# Nanobody design against a Streptomyces STAS domain-containing protein

Target, a STAS domain-containing protein from Streptomyces: MTSPAFQDSGPGSLPVITPRGEFDYQTVPLLQTQIDAAVATHKGLILDASDITFTDSMFLTMLLATHQRSVLRIVNPSPRLARLLSLYGVDQVLHTYPTLHAAHAACRPASDPGL

Starting nanobody, numbered sequentially rather than by an antibody scheme: QWQLVESGGGLVQAGGSLRLSCTASGFTVSDFLNAWYRQTAGNEREWVAFIFINGITVYAKSVKGRFTISRDNAKNTVYLQMNSLKPEDTAVYYCATHRDSFSDDNIFFYWGQGTPVTVSS

A model of the two together, with the target as the first chain:
């Protein structure tokens, strides 16, 4: 199946990072390096959170810092991550999407306010 | 028993400054994420600032450059220095600590009772 290669490689798309597993003090710095590289070459990134199984306050720090400096779109956060965002009250600040397609679609021109 | 006690709120004119304090008992503030939130009448609590275990600080866009979160470990106290205050900053300010366990999915917030801040024009 070649569907993923056809869907996500368009010009001007935000790069997609798909972290998997647990993210804590030891592993968040490695993900931060990937994010820094994406922000250095693009206006931001899409973070596909579908396969994240654990997060902590270090992960939240990374999300908020990234949001403050770039375009950050978060796809399909786990129930645990969604609850963490809600508990901290930052779900009103961070941009989350149910699917990768929806996150890509949100890249509409700034001159069109959705009228 | 974990407790957080805020102080330092009050009435201040626009352009003025206040320093809020949050003193903890039952735990060491530097072992956890510490935060300030605020709440205006009829609205949900909103994030203002975080200070993380490693000392990194992050701020809501509306306060960045004007507010500073810090802590004094000898006093087990978290501060919010609020400068260039605006009427929009009028709220009840809450100190919070997030307890997270790396081996446990339980996430707990501990909240202070809040300290009201009024900024008059």
């Amino acid at each position: 199946m070649t569907s993923p290669a056809f869907q996500d490689s368009g010009p001007g798309s935000l790069p997609v990072i798909t972290p998997r597993g647990e993210f804590d003090y030891q592993t968040v710095p490695l993900l931060q390096t990937q994010i820094d590289a994406a922000v250095a070459t693009h206006k931001g990134l899409i973070l596909d959170a579908s396969d994240i199984t654990f997060t902590d306050s270090m992960f939240l720090t990374m999300l908020l810092a990234t949001h403050q400096r770039s375009v950050l779109r978060i796809v399909n956060p786990s129930p645990r991550l969604a609850r963490l965002l809600s508990l901290y009250g930052v779900d009103q600040v961070l941009h989350t999407y149910p699917t990768l397609h929806a996150a890509h679609a949100a890249c509409r021109p700034a001159s069109d306010p959705g009228l | 028993q974990w407790q957080l006690v805020e102080s330092g709120g009050g009435l201040v004119q626009a352009g003025g400054s206040l320093r809020l304090s949050c003193t903890a008992s039952g735990f060491t503030v530097s072992d956890f994420l510490n935060a300030w939130y605020r709440q205006t009448a009829g609205n949900e609590r909103e994030w203002v600032a975080f200070i993380f275990i490693n000392g990194i600080t992050v701020y809501a866009k509306s306060v960045k450059g004007r507010f500073t979160i810090s802590r004094d470990n000898a006093k087990n106290t978290v501060y919010l220095q609020m400068n260039s205050l605006k009427p929009e900053d009028t709220a009840v300010y809450y100190c919070a600590t997030h307890r997270d366990s790396f081996s446990d999915d339980n996430i707990f917030f501990y909240w202070g009772q809040g300290t009201p801040v009024t900024v008059s024009s």

Every structure and outcome here is a computed prediction, with nothing measured in a lab.

## CDR1 and CDR2

The first mutant changes binder Leu33 to Val in CDR1 and Ile53 to Tyr in CDR2, and it outperforms the starting design in silico by a wide margin. The starting nanobody has no reliable placement on the target, whereas the mutant settles with Val33 against target Tyr88. Its Tyr53 lies against target Ser57 and Met58 and forms a hydrogen bond with the serine.

A compact valine may fit beside the target's ring better than leucine does, while tyrosine offers both a broad surface and a polar tip. This comparison cannot divide the credit between them. Both are carried forward in the incumbent, the best design so far, on which each new mutant is built and against which it is judged.

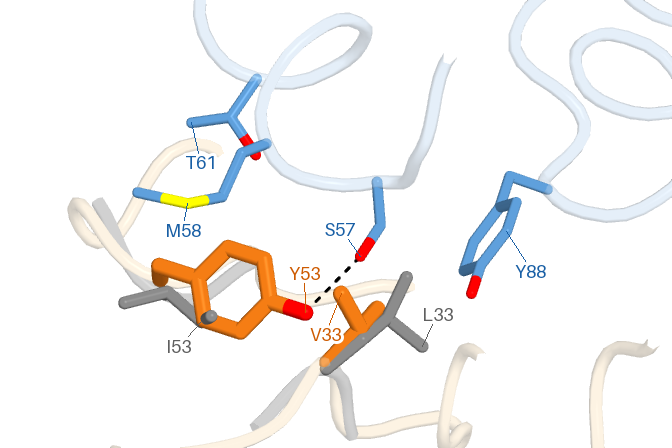
Binder Ile53 to Tyr and Leu33 to Val near target Ser57, Met58, Thr61 and Tyr88, with the old binder laid onto the new pose, old side chains in gray, new ones in orange and target residues in blue. Here and below, any dashes link polar atoms that lie close in one sampled model; the text goes by what most predictions agree on, which may be fewer bonds.

Mutating binder Val58 to Tyr in CDR2 is predicted to be severely damaging. The valine rests on Leu64 in a target helix, and with tyrosine in its place the nanobody no longer docks convincingly. A spot that suits a small aliphatic group probably lacks room for a phenol ring. Val58 stays.

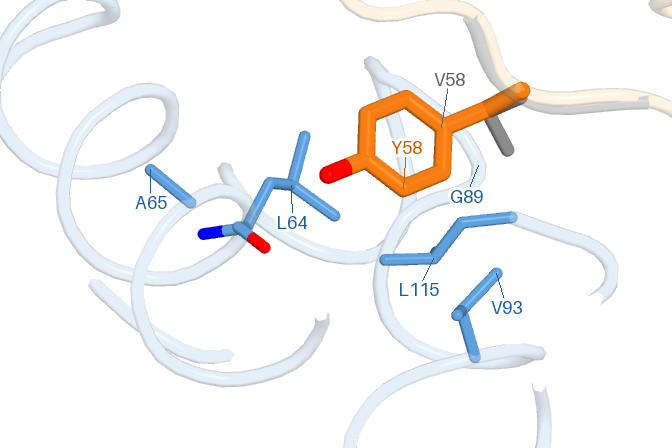
Binder Val58 to Tyr, laid onto the earlier design's pose, with target Leu64, Ala65, Gly89 and Val93.

In CDR1, binder Val33 to Tyr brings a large predicted loss. Valine contacts target Tyr88, but the tyrosine mutant has no dependable pose from which to read new contacts. Although aromatic rings often pair well, they need space to do so, and the likely reading is that position 33 has little to spare. The incumbent keeps valine.

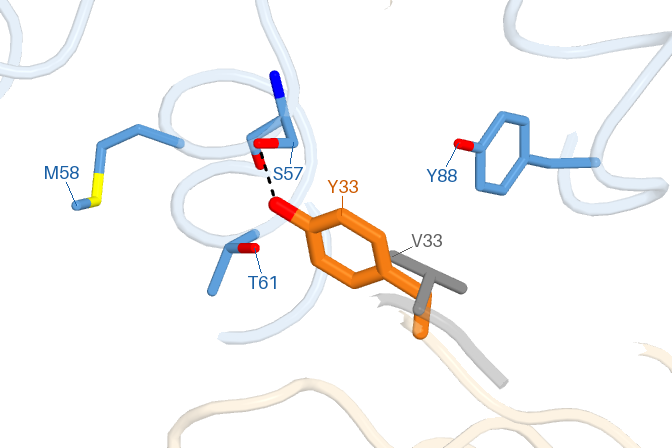
Binder Val33 to Tyr beside target Ser57, Met58, Thr61 and Tyr88.

## CDR3 and the neighboring loops

Binder Ile107 to Val, in CDR3, is predicted to be advantageous. Both side chains lie against target Leu87 and Tyr88, so the contacts alone do not explain the difference. Valine keeps the branched, nonpolar character of isoleucine with one carbon fewer, which may let the loop sit more comfortably on the target helix. Val107 joins the incumbent.

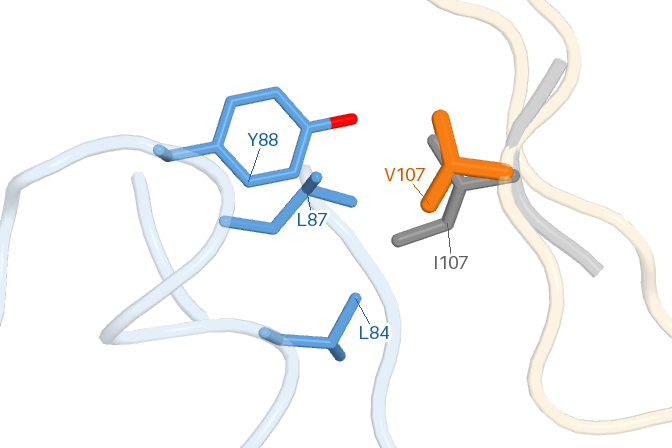
Binder Ile107 to Val with target Leu84, Leu87 and Tyr88.

The next mutant pairs binder Tyr53 to Gly with Asp104 to Leu, and its predicted binding is much weaker. Glycine has no side chain to replace the tyrosine's packing and hydrogen bond at target Ser57. In CDR3, Asp104 only grazes target Arg80, while its leucine replacement reaches target Leu84.

Binder Asp100 also moves away from target Asp56 and loses its hydrogen bond to the backbone of target Ser57. Neither the new hydrophobic contact nor the separation of like charges appears to compensate, though the damage cannot be assigned to either mutation alone. Both are dropped.

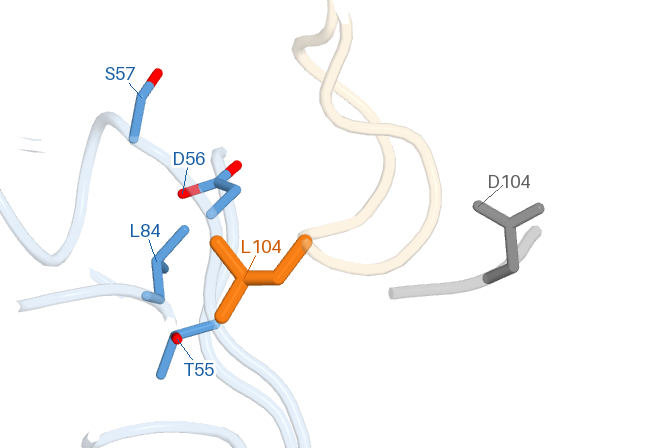
Binder Asp104 to Leu, with the old binder laid onto the new pose, near target Thr55, Asp56, Ser57 and Leu84.

Combining binder Val33 to Met with Asp105 to Gly gives a mutant that greatly underperforms in silico. Methionine still meets target Tyr88, but the salt bridge from Asp105 to target Arg80 gives way to a hydrogen bond from the glycine backbone. The nanobody shifts: its Phe52 leaves target Tyr88 and Val90, and its framework residue Trp47 trades target Gln92 for Val90.

Crowding by the longer methionine, loss of the charge pair or a more flexible CDR3 could each contribute. Neither mutation is kept.

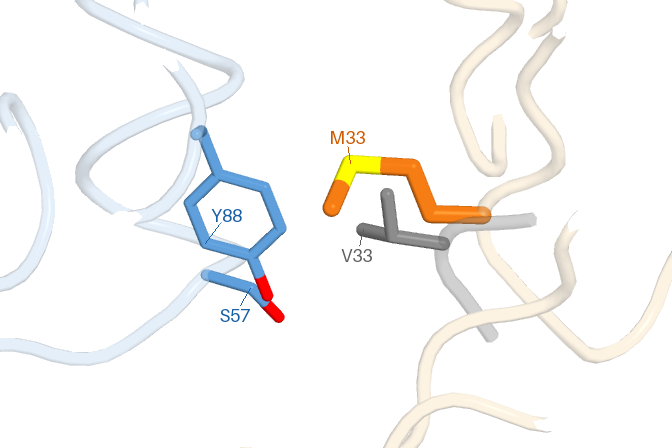
Binder Val33 to Met with target Ser57 and Tyr88.

Reverting binder Tyr53 to Ile on its own gives a predicted loss. Where tyrosine leans on target Ser57 and hydrogen-bonds to it, isoleucine makes only glancing contact. This isolates one of the first mutant's changes and shows that Tyr53 contributes in the current design, plausibly through its reach and its hydroxyl. It remains in place.

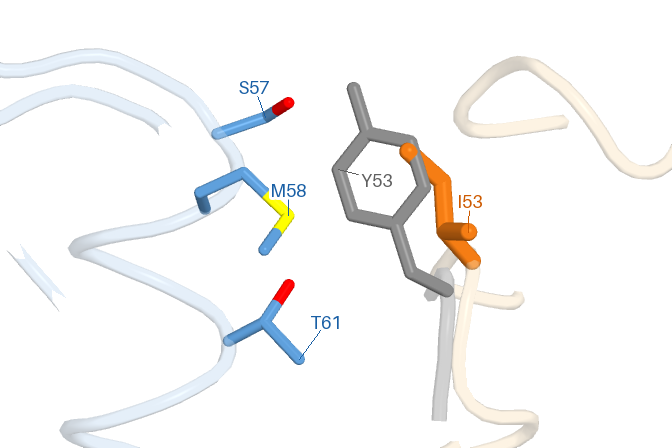
Binder Tyr53 to Ile beside target Ser57, Met58 and Thr61.

With binder Val107 to Trp, predicted binding is far weaker. Valine sits on target Leu87 and Tyr88, whereas tryptophan lies along target Arg83, Leu84 and Leu87 and gives up the tyrosine. The binder changes position, bringing its Asp104 against target Arg80 while separating Trp47 from target Gln92 and Phe52 from target Val90. The bulky indole seems to find room only by disturbing the rest of the interface, and Val107 is retained.

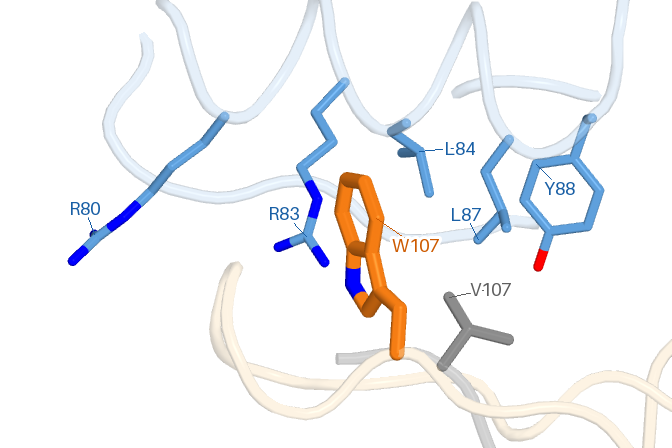
Binder Val107 to Trp among target Arg80, Arg83, Leu84, Leu87 and Tyr88.

## CDR2 and the target surface around Ser57 and Tyr88

Binder Tyr53 to Ser is predicted to be strongly damaging. Serine loses the packing and hydrogen bond at target Ser57 and merely brushes target Thr61, while binder Asp100 no longer rests against target Asp56. A hydroxyl alone is apparently insufficient, perhaps because the ring is needed both to position it and to cover the surface. The incumbent is unchanged.

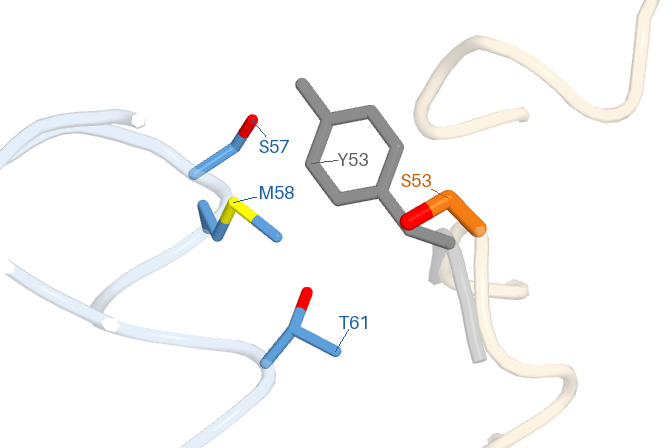
Binder Tyr53 to Ser with target Ser57, Met58 and Thr61.

Changing binder Phe50 to Leu produces a large predicted loss. Either residue contacts target Tyr88, but the surrounding contacts rearrange. Binder Phe52 gains target Leu60 and loses Val90, binder Trp47 picks up target Val93, and binder Ile56 comes away from target Gln68. Hydrophobicity alone does not seem enough at position 50, where a flat ring may support the neighboring packing in a way that a branched chain cannot. Phe50 stays.

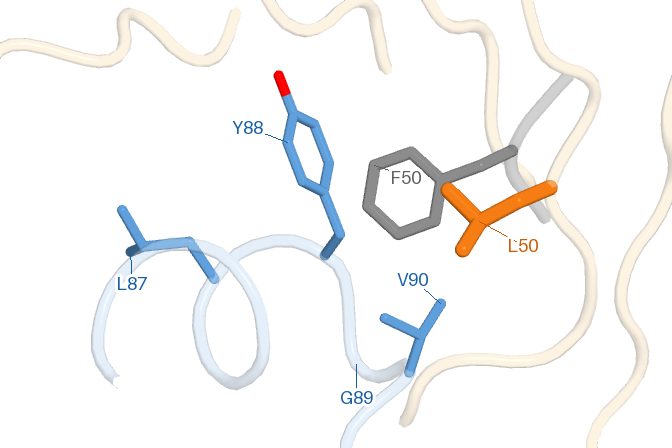
Binder Phe50 to Leu near target Leu87, Tyr88, Gly89 and Val90.

A double reversion, binder Tyr53 to Ile and Val107 to Ile, underperforms heavily in silico. Ile53 lacks the hydrogen bond and only skims target Ser57 and Thr61. Ile107 adds target Leu84 to the existing contacts with Leu87 and Tyr88, while binder Phe102 parts from target Phe54. The result agrees with the single mutants, in which isoleucine is the less favored residue at each position. Neither reversion is adopted.

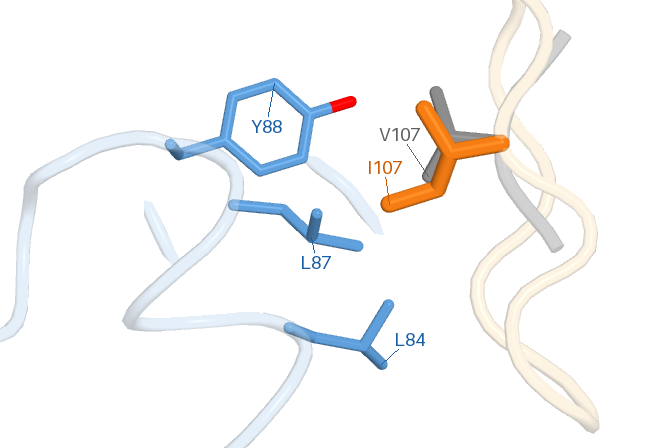
Binder Val107 to Ile beside target Leu84, Leu87 and Tyr88.

For binder Phe50 to Tyr, predicted binding is weaker. The ring stays against target Tyr88, and the added hydroxyl forms a hydrogen bond to the backbone of target Leu87. However, binder Trp47 loses target Gln92, and binder Asp100 loses its packing against target Asp56 and Ser57.

Burying a hydroxyl means stripping water from it, and accommodating this one may also strain the fit elsewhere. The loss is smaller than with leucine, consistent with a preference for an aromatic ring, but the incumbent keeps phenylalanine.

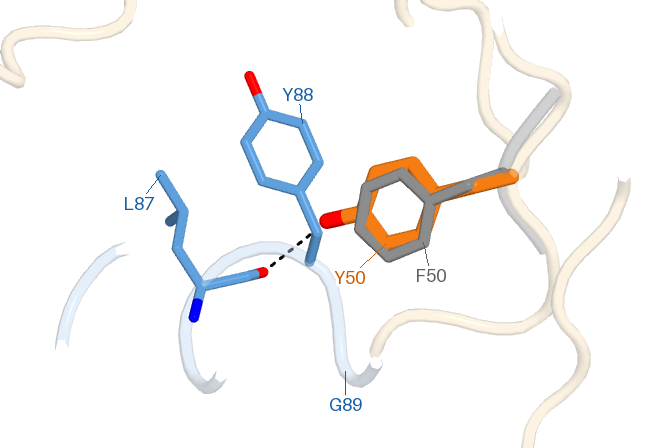
Binder Phe50 to Tyr with target Leu87, Tyr88 and Gly89.

Binder Tyr53 to Asn leads to a steep predicted loss. Asparagine can form hydrogen bonds, yet it finds no lasting partner here, and the tyrosine's hold on target Ser57 disappears. The pose moves, breaking the contacts of binder Trp47, Phe52 and Ile56 with target Gln92, Val90 and Gln68, respectively. Both small polar replacements fare worse than isoleucine, which suggests that bulk matters at position 53 as well as hydrogen bonding. Tyrosine is retained.

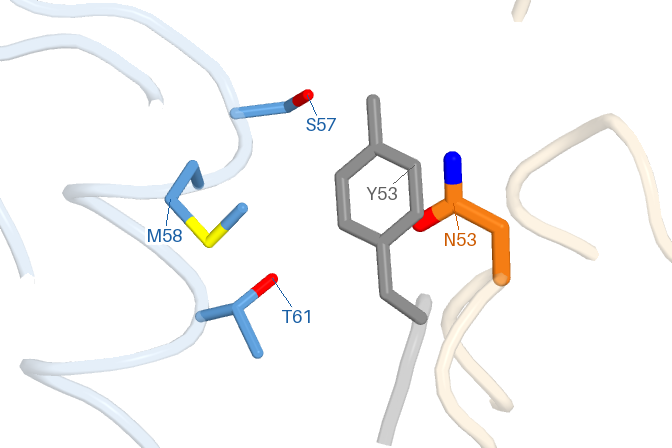
Binder Tyr53 to Asn near target Ser57, Met58 and Thr61.

Together, binder Val29 to Phe in CDR1 and Asn54 to Asp in CDR2 are predicted to be highly damaging. Position 29 has no persistent contact with the target in either form. Asn54 rests on target Thr61, which aspartate hardly reaches. Elsewhere, binder Trp47, Phe52 and Phe102 lose target Gln92, Val90 and Phe54, respectively.

A new negative charge may be poorly accommodated beside the threonine, or the larger residue at 29 may reshape CDR1 and act indirectly. The pair does not separate these possibilities, and both mutations are discarded.

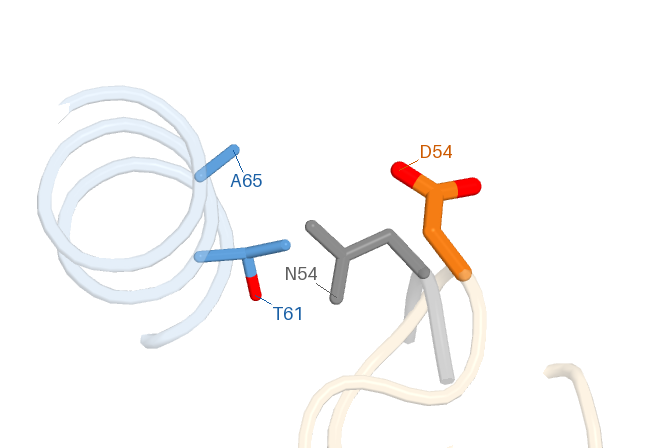
Binder Asn54 to Asp with target Thr61 and Ala65.

## The base of CDR3 and the flanks of CDR2

Mutating binder His98 to Leu yields a predicted gain. Both residues contact target Tyr88, and the only other change is that binder Phe102 loses target Phe54, so no added contact accounts for the improvement. One possibility is that nonpolar leucine suits the surroundings of the target's ring better than an imidazole, whose nitrogens need partners when buried. Leu98 is carried forward.

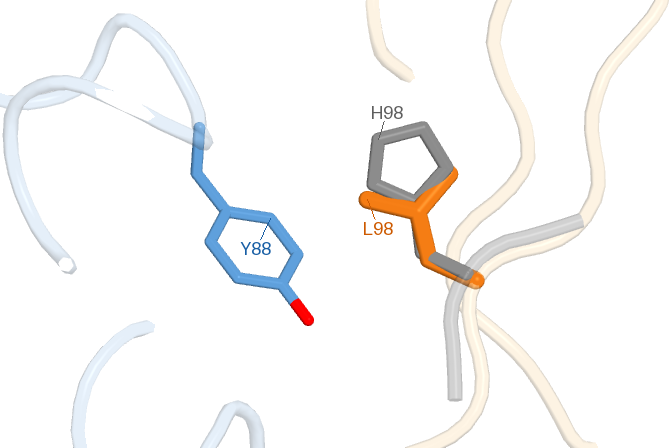
Binder His98 to Leu beside target Tyr88.

The binder Phe52 to Met mutant underperforms the new incumbent in silico by a large margin. Phenylalanine spans target Leu64, Tyr88 and Val90, whereas methionine settles on target Thr61 and the nanobody shifts. Binder Trp47 exchanges target Gly89 and Gln92 for Val90, binder Phe50 gains target Leu64, and binder Tyr53 loses its packing on target Ser57. The rigid ring probably bridges this hydrophobic patch in a way that a slender, flexible chain cannot. Phe52 stays.

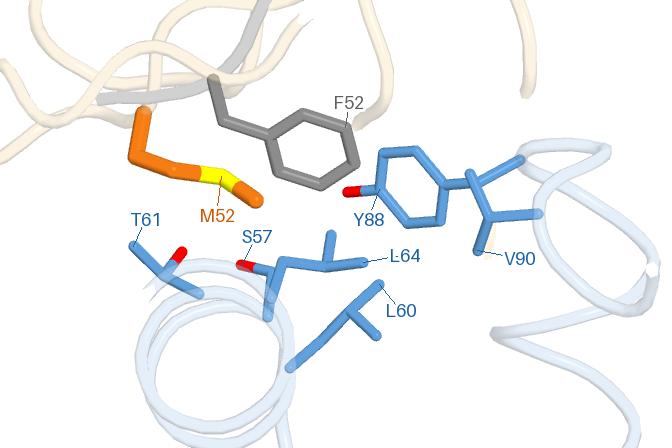
Binder Phe52 to Met among target Ser57, Leu60, Thr61, Leu64, Tyr88 and Val90.

Binder Tyr59 to Ser together with Val107 to Ile is predicted to be tolerated, leaving the outcome about level. Tyr59 has only a marginal contact with target Gln92, and serine has no stable one. Ile107 lies on target Leu84 and Leu87, where valine lies on Leu87 and Tyr88.

Since valine is favored over isoleucine earlier, either Ser59 offsets a cost or that preference depends on the surroundings, which now include binder Leu98. The contacts do not settle the question, and the incumbent stands.

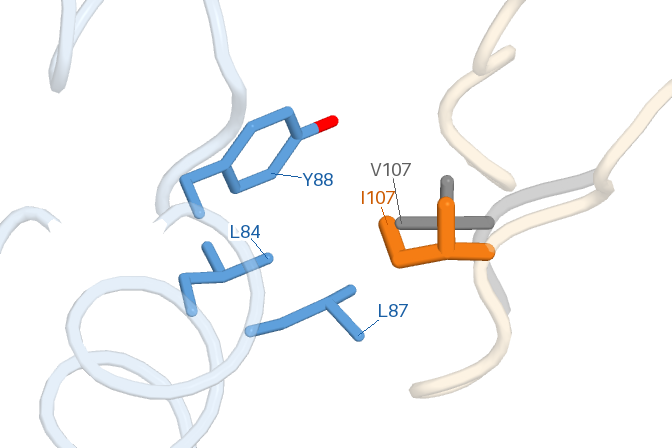
Binder Val107 to Ile with target Leu84, Leu87 and Tyr88.

## The whole interface

The best design overall carries Leu33 to Val, Ile53 to Tyr, His98 to Leu and Ile107 to Val. It far outperforms the starting nanobody in silico, although confidence in its predicted interface is only moderate.

Final nanobody: QWQLVESGGGLVQAGGSLRLSCTASGFTVSDFVNAWYRQTAGNEREWVAFIFYNGITVYAKSVKGRFTISRDNAKNTVYLQMNSLKPEDTAVYYCATLRDSFSDDNVFFYWGQGTPVTVSS

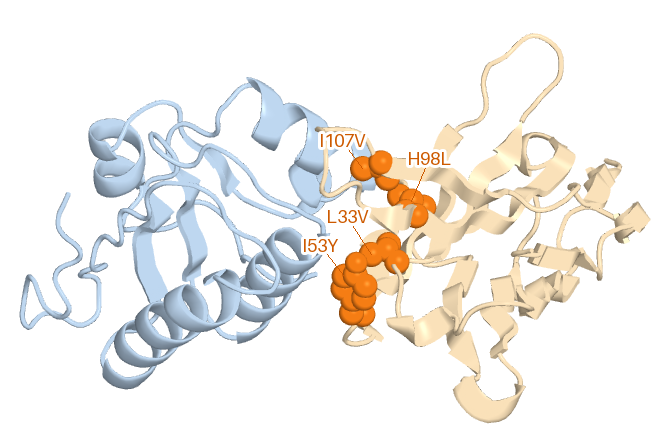
The whole final complex, with the target in pale blue, the binder in pale orange and side chains that differ from the start as orange spheres.

The predictions favor a binder that surrounds target Tyr88 with closely fitted nonpolar side chains. Among the residues tried, that means a compact valine at binder position 33, phenylalanines at 50 and 52, leucine at 98 and a small branched residue at 107, where valine is the safer choice. Binder Phe52 links this cluster to target Leu64 and Val90, and binder Val58 fits against target Leu64, Gly89 and Val93. Binder Trp47, Ile56 and Phe109 extend the modelled packing, though no mutant tests them.

Around that core, the predictions favor a large aromatic residue with a polar tip at binder position 53, where tyrosine hydrogen-bonds to target Ser57 and covers Met58 and Thr61. The final model also places binder Asn54 on target Thr61 and binder Asp105 in a salt bridge with target Arg80, but neither is tested alone. Binder Asp100, never mutated, hydrogen-bonds to target Ser57 and Tyr88 despite the nearby like charge of target Asp56.

The predictions disfavor bulky aromatics at binder positions 33, 58 and 107, smaller residues at 53, and the tested replacements for either phenylalanine at 50 and 52. A new local contact or hydrogen bond is a poor guide on its own, and the designs favored in silico fit around target Tyr88 while keeping CDR2 and the adjacent framework seated on the target.